The starting design is a 94-residue minibinder that lays its first and third helices against a mostly helical patch of YdaS, the antitoxin of the YdaST toxin-antitoxin system from Burkholderiales.

Target sequence: MDQFANTVIDRLGGTSAVARICECKPPSVHQWRTDGIPKPRLQFLRVAYPKAFEGLDHLKPAQPVAA

Starting binder sequence: SREELREEVIKVLSGIIKFLEEKAEAVKRSNPELYRIMKKQIREFKRIKREVERNPNMSIEELERILERARKEFARVGFMIERHEEEEERRRRQ

The predicted pose of the binder on its target:
Amino acid sequence: MDQFANTVIDRLGGTSAVARICECKPPSVHQWRTDGIPKPRLQFLRVAYPKAFEGLDHLKPAQPVAA
Amino acid sequence: SREELREEVIKVLSGIIKFLEEKAEAVKRSNPELYRIMKKQIREFKRIKREVERNPNMSIEELERILERARKEFARVGFMIERHEEEEERRRRQ
Repeated sequence: MDQFANTVIDRLGGTSAVARICECKPPSVHQWRTDGIPKPRLQFLRVAYPKAFEGLDHLKPAQPVAA
Repeated sequence: SREELREEVIKVLSGIIKFLEEKAEAVKRSNPELYRIMKKQIREFKRIKREVERNPNMSIEELERILERARKEFARVGFMIERHEEEEERRRRQ
């Protein structure tokens, strides 16, 4: 469970809202709650929706490093 | 408030410009068409940012229109960049 991803997704209006924002499928966004937001989508969201990220310095995103 | 919204608009525009400027060098050689699109968007958003900065009394309605447009246009180009980067990743794995 990625607490950082969950907070951002909830602030943006939930799984369906983020799916519309990112133009992707809701099940993909739901999986991000477990796996973390993919780096390209995270970069987009940080830029376009900076308010969703305010006050989250105490949380670290859980992004697996490709082996 | 109008001032909070104005600050958000400037922050979003500044972030878009910075993101595109940083990414443009990596795309220039491998995808010159995308590079041209990115440069055009950078120029346009710099112009709009200057207009917002020069008009402290810009209406909430106009600020909302700018923010919505900026997010939409950036999403389109951002997804093109993501697709390009995925294609490069596939080539490196082969």

From helix 1, binder E8 and K11 meet target K51 and P50 respectively, and V12 sits against target A48 and P50. Binder I16 and F19 share target V47, with F19 also reaching target Q43. From helix 3, binder R71 hydrogen-bonds to the backbone of target A48 and rests against both that residue and Y49. Binder F74 covers target F44 and V47, A75 adjoins target F44, and F79 meets target C22 and E23. Binder E82 lies beside target P40 and forms a salt bridge with target R41.

All structures and changes in binding described here are computed predictions, with nothing measured. Each round edits the parent sequence, meaning the best binder so far.

## Round 1: positions 23 and 78

With K to H at position 23 and G to M at position 78, predicted binding is improved. Position 23 has no lasting contact with the target in either form. Glycine at 78 has none either, but methionine reaches target F44. A flexible nonpolar chain against that aromatic ring is the likelier source of the gain, although the edits are not tested separately. Both enter the parent sequence.

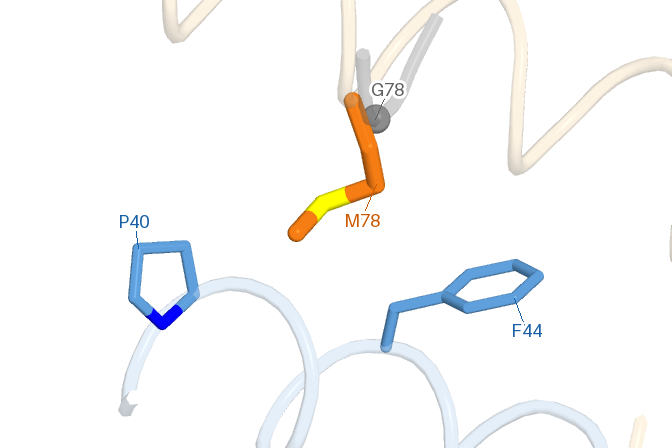
G to M at binder position 78 near target P40 and F44, with the old side chain gray, the new one orange and target residues blue. Dashes in these pictures mark polar contacts in a single prediction; the text counts only contacts that most of the models share.

## Round 2: positions 11 and 22

Changing K to E at position 11 and E to G at position 22 leaves predicted binding essentially unchanged. Binder residue 11 leans on target P50 with either charge, suggesting that this contact does not depend on the charged tip. Position 22 stays out of the interface. Neither edit is kept.

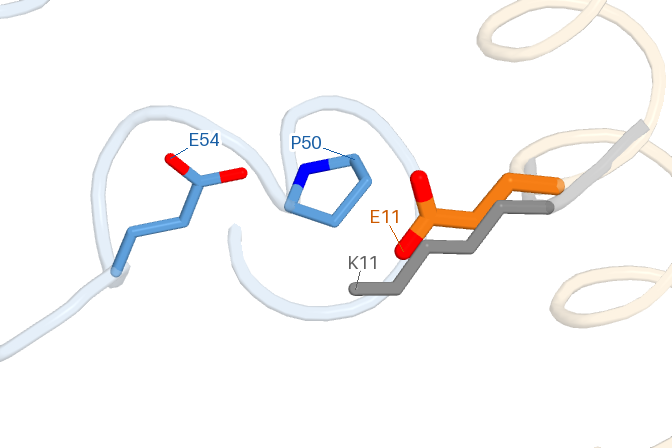
K to E at binder position 11, with target P50 and E54.

## Round 3: positions 74 and 82

The edits are F to Q at position 74 and E to D at position 82, and predicted binding is greatly reduced. Polar glutamine still meets target F44 but loses V47. Aspartate, one carbon shorter than glutamate, only grazes target P40 and R41, and the salt bridge disappears. Poorer nonpolar coverage, the lost charge pair or both could be responsible. The parent sequence stands.

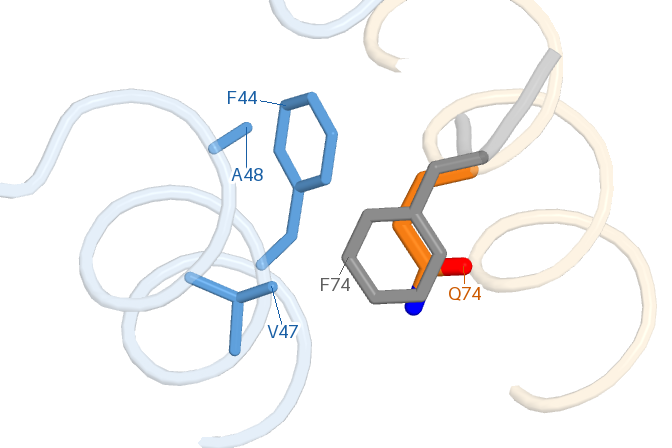
F to Q at binder position 74, beside target F44, V47 and A48.

## Round 4: positions 71 and 74

After R to Y at position 71 and F to W at position 74, predicted binding is sharply reduced. The variant cannot be placed reliably on the target, so its contacts are unknown. Tyrosine may fail to replace arginine's hydrogen bond to target A48, and tryptophan may be too bulky over target F44 and V47, but these are conjectures. Both edits are dropped.

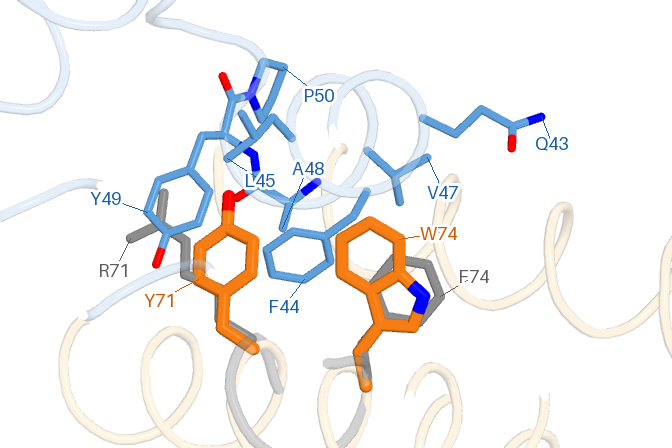
R to Y at binder position 71 and F to W at 74, overlaid on the parent pose near target F44, V47, A48 and Y49.

## Round 5: positions 12 and 78

Pairing V to A at position 12 with M to S at position 78 reduces predicted binding. Valine nestles against target A48 and P50, whereas alanine only brushes V47 and A48. Serine likewise keeps little of methionine's contact with target F44. Binder F74 picks up target A48 and binder F79 picks up target F44, but this apparently cannot make up for the smaller side chains. Neither edit is retained.

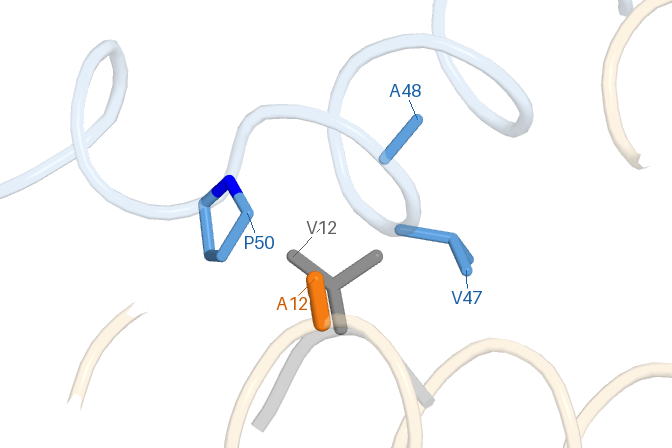
V to A at binder position 12, with target V47, A48 and P50.

## Round 6: positions 12 and 82

With V to I at position 12 and E to Q at position 82, predicted binding is reduced. Isoleucine holds target P50 but loses A48, despite being larger than valine. Glutamine has glutamate's length without its charge, and the salt bridge to target R41 fades to a glancing contact. Either change could account for the decline, and both are discarded.

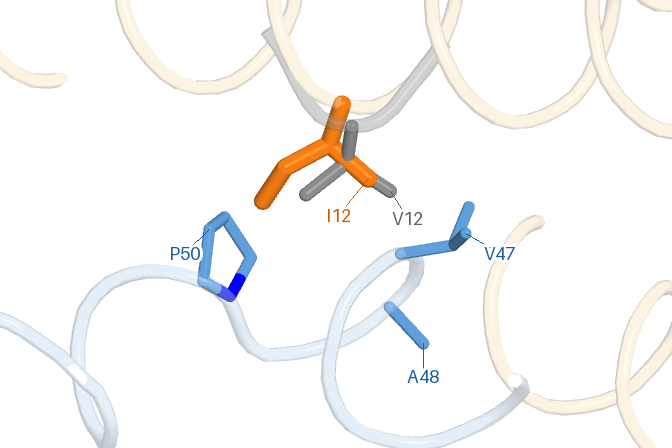
V to I at binder position 12, near target V47, A48 and P50.

## Round 7: positions 11 and 71

Swapping K to R at position 11 and R to K at position 71 greatly reduces predicted binding. Binder R11 keeps target P50 and adds a salt bridge to target E54. Binder K71 still lies along target A48 and Y49 but lacks the backbone hydrogen bond. That loss is the more plausible cause, suggesting that arginine's reach and guanidinium group offer something positive charge alone does not. The parent sequence is retained.

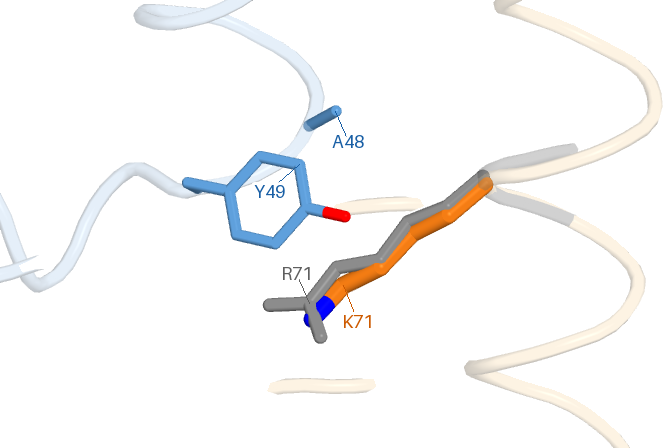
R to K at binder position 71, with target A48 and Y49.

## Round 8: positions 8 and 71

This round combines E to I at position 8 with R to K at position 71, and predicted binding is strongly reduced. Isoleucine preserves the contact with target K51, while lysine again misses the hydrogen bond to target A48. A similar drop with a different companion edit strengthens the inference that binder R71 matters. Neither edit goes forward.

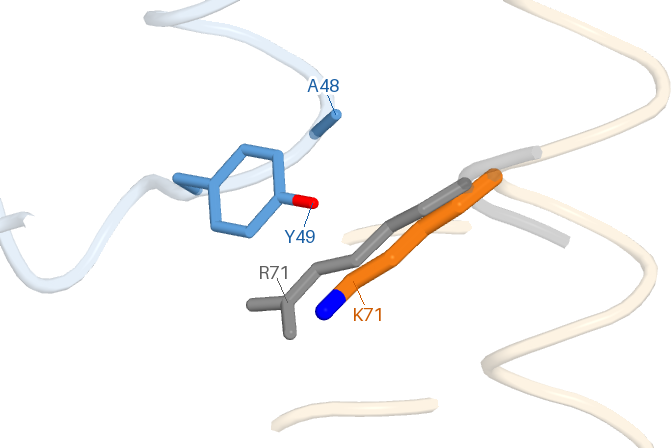
R to K at binder position 71, beside target A48 and Y49.

## Round 9: positions 30 and 74

Under S to E at position 30 and F to L at position 74, predicted binding is about unchanged. Position 30 makes no persistent contact before or after. Leucine maintains phenylalanine's contacts with target F44 and V47 and adds A48, while binder M78 gains target Q43. An aromatic ring thus seems dispensable at 74 if a suitably sized nonpolar group replaces it. The edits are not adopted in this round.

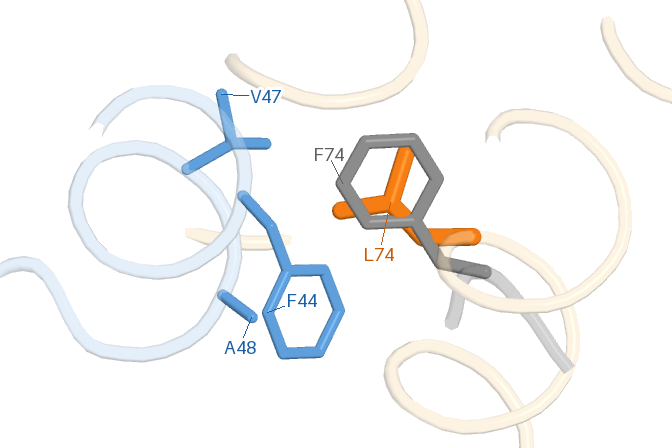
F to L at binder position 74, with target F44, V47 and A48.

## Round 10: positions 16 and 82

Together, I to L at position 16 and E to Q at position 82 leave predicted binding greatly reduced. Leucine still meets target V47, although binder V12 loses target A48. Glutamine rests against target P40 with no salt bridge to R41. The missing charge is a suspect shared with round 6, and the steeper fall here may reflect a disturbed fit along helix 1. Both edits are set aside.

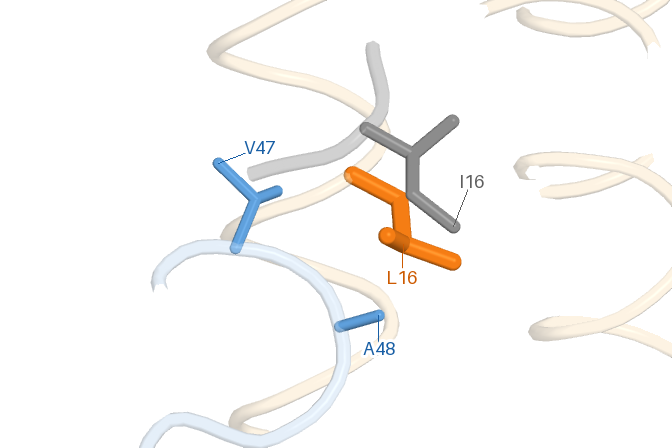
I to L at binder position 16, near target V47 and A48.

## Round 11: positions 16 and 71

The edits I to W at position 16 and R to I at position 71 sharply reduce predicted binding. No dependable bound arrangement emerges, so contacts cannot explain the result. On chemical grounds, isoleucine's side chain cannot hydrogen-bond to target A48, and tryptophan might crowd target V47. The parent sequence stays as it is.

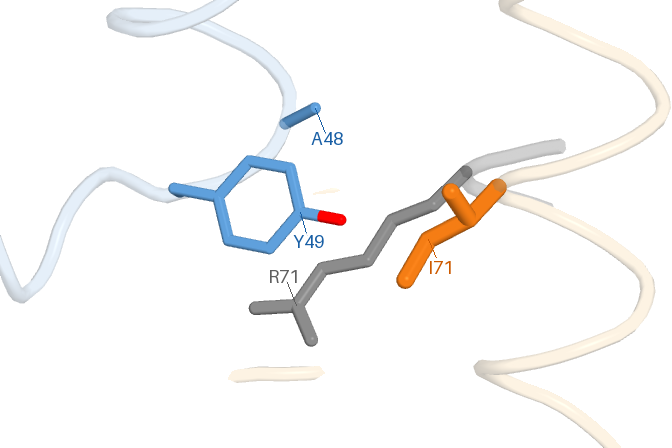
R to I at binder position 71, superimposed on the parent pose with target A48 and Y49.

## Round 12: positions 12 and 74

When V to Y at position 12 accompanies F to G at position 74, predicted binding is greatly reduced. Glycine loses target V47 and scarcely reaches F44, while tyrosine leaves target P50 to lie across F44, V47 and A48. Binder E8 and K11 lose their contacts, and binder K72, A75 and M78 gain target E23, C22 and P40 respectively. The binder appears to shift without recovering what the original side chains supply. Neither edit is kept.

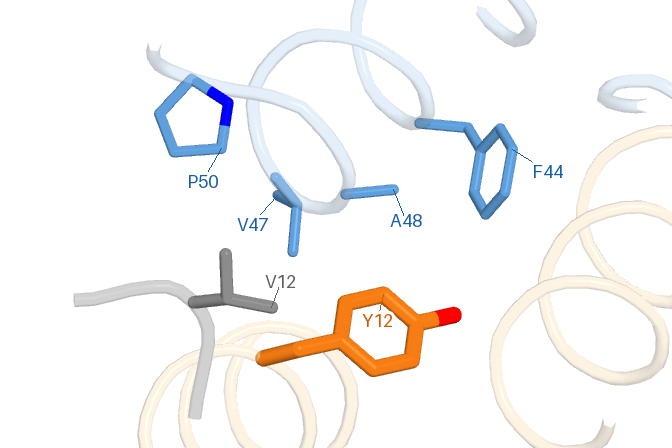
V to Y at binder position 12, with target F44, V47, A48 and P50.

## Round 13: positions 74 and 75

With F to L at position 74 and A to L at position 75, predicted binding is improved. Binder L74 retains target F44 and V47. Where alanine at 75 meets only target F44, leucine also spans to C22 and E23. Binder M78 gains target Q43, and binder I16 loses target V47. Since leucine at 74 makes little difference in round 9, the longer reach at 75 probably drives the gain, though the two may cooperate. Both join the parent sequence.

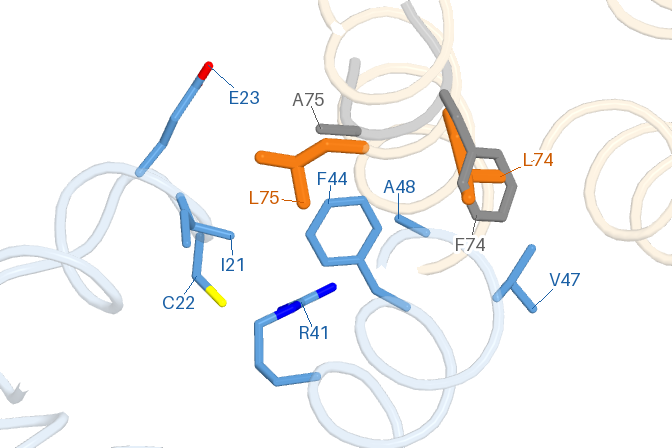
F to L at binder position 74 and A to L at 75, near target C22, E23, F44 and V47.

## Round 14: positions 8 and 79

Following E to L at position 8 and F to I at position 79, predicted binding is effectively unchanged. Leucine keeps target K51 and adds P50. Binder F79 by now only skims target C22, E23 and R41, and isoleucine skims R41 alone. Both positions look peripheral, and the edits are not carried forward.

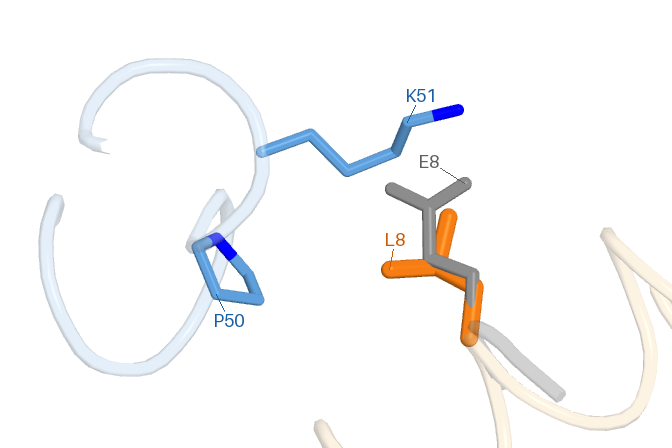
E to L at binder position 8, with target P50 and K51.

## Round 15: positions 75 and 78

Changing L to M at position 75 and M to G at position 78 strongly reduces predicted binding. Methionine at 75 holds target C22 and F44 but lets go of E23. Glycine at 78 gives up target Q43 and F44 entirely. Although binder E82 gains target P40, thinner coverage around target F44 probably costs more, in keeping with rounds 1 and 5. Each edit's share is unresolved, and both are dropped.

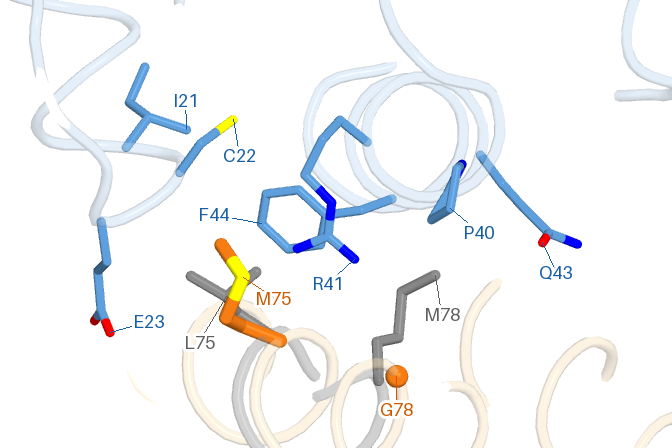
L to M at binder position 75 and M to G at 78, near target C22, E23, Q43 and F44.

## Round 16: positions 12 and 75

Here the edits are V to W at position 12 and L to R at position 75, and predicted binding is greatly reduced. The modelled placement is too uncertain to yield contacts. Tryptophan may overfill valine's space by target A48 and P50, and arginine may be ill suited to leucine's nonpolar contacts with target C22 and F44. The parent sequence holds.

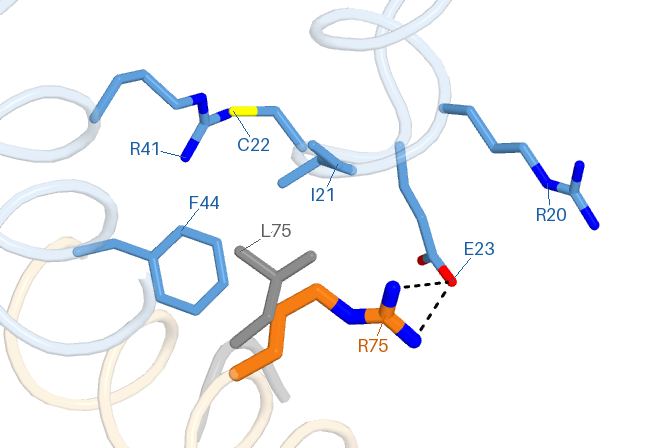
L to R at binder position 75, laid over the parent pose near target C22, E23, R41 and F44.

## Round 17: positions 8 and 12

With E to R at position 8 and V to K at position 12, predicted binding is sharply reduced. Arginine loses target K51, possibly through charge repulsion, and binder K11 loses target P50. Lysine at 12 trades valine's nonpolar contacts for a hydrogen bond to the backbone of target A48. Binder R71 leaves that residue, instead bonding to the backbone of target I21 and forming a salt bridge with target E23. These new polar links appear a poor exchange for the original arrangement, and neither edit is kept.

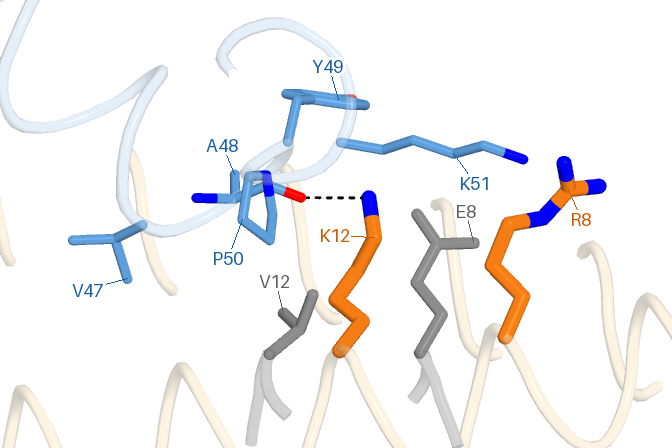
E to R at binder position 8 and V to K at 12, with target A48, P50 and K51.

## The resulting design

The best design is the parent sequence from round 13, carrying H23, L74, L75 and M78. Its predicted binding is greatly improved over the start, and its interface is modelled with confidence.

Final binder sequence: SREELREEVIKVLSGIIKFLEEHAEAVKRSNPELYRIMKKQIREFKRIKREVERNPNMSIEELERILERARKELLRVMFMIERHEEEEERRRRQ

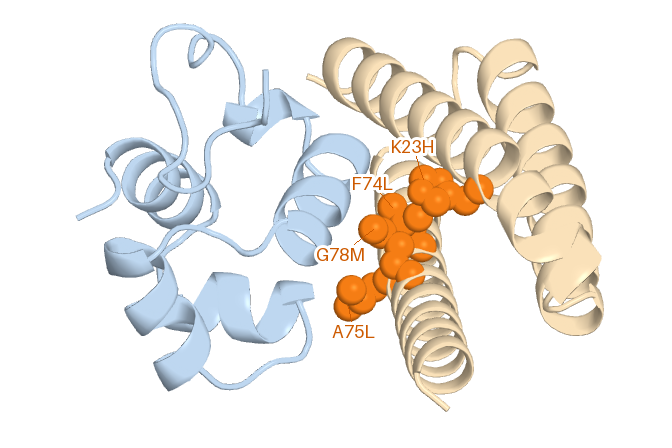
The whole final complex, with the target pale blue, the binder pale orange and side chains that differ from the start as orange spheres.

## What the target wants

The predictions favor a binder that surrounds target F44 with substantial nonpolar side chains. Binder L74 extends that cover to target V47, L75 to target C22 and E23, and M78 to target Q43. Phenylalanine also serves at 74, at least beside alanine at 75. Two polar anchors flank this cluster: arginine at binder position 71, hydrogen-bonded to the backbone of target A48, and glutamate at 82, paired with target R41. On helix 1, the predictions favor compact valine at position 12 against target A48 and P50. Binder positions 8, 11 and 79 appear more tolerant.

Because the edits come in pairs, these preferences are inferences. Still, predicted binding is reduced in every variant that replaces binder V12, R71 or E82, even conservatively. The predictions therefore favor keeping those residues, and avoiding glycine, glutamine or tryptophan at 74, arginine at 75, and glycine or serine at 78.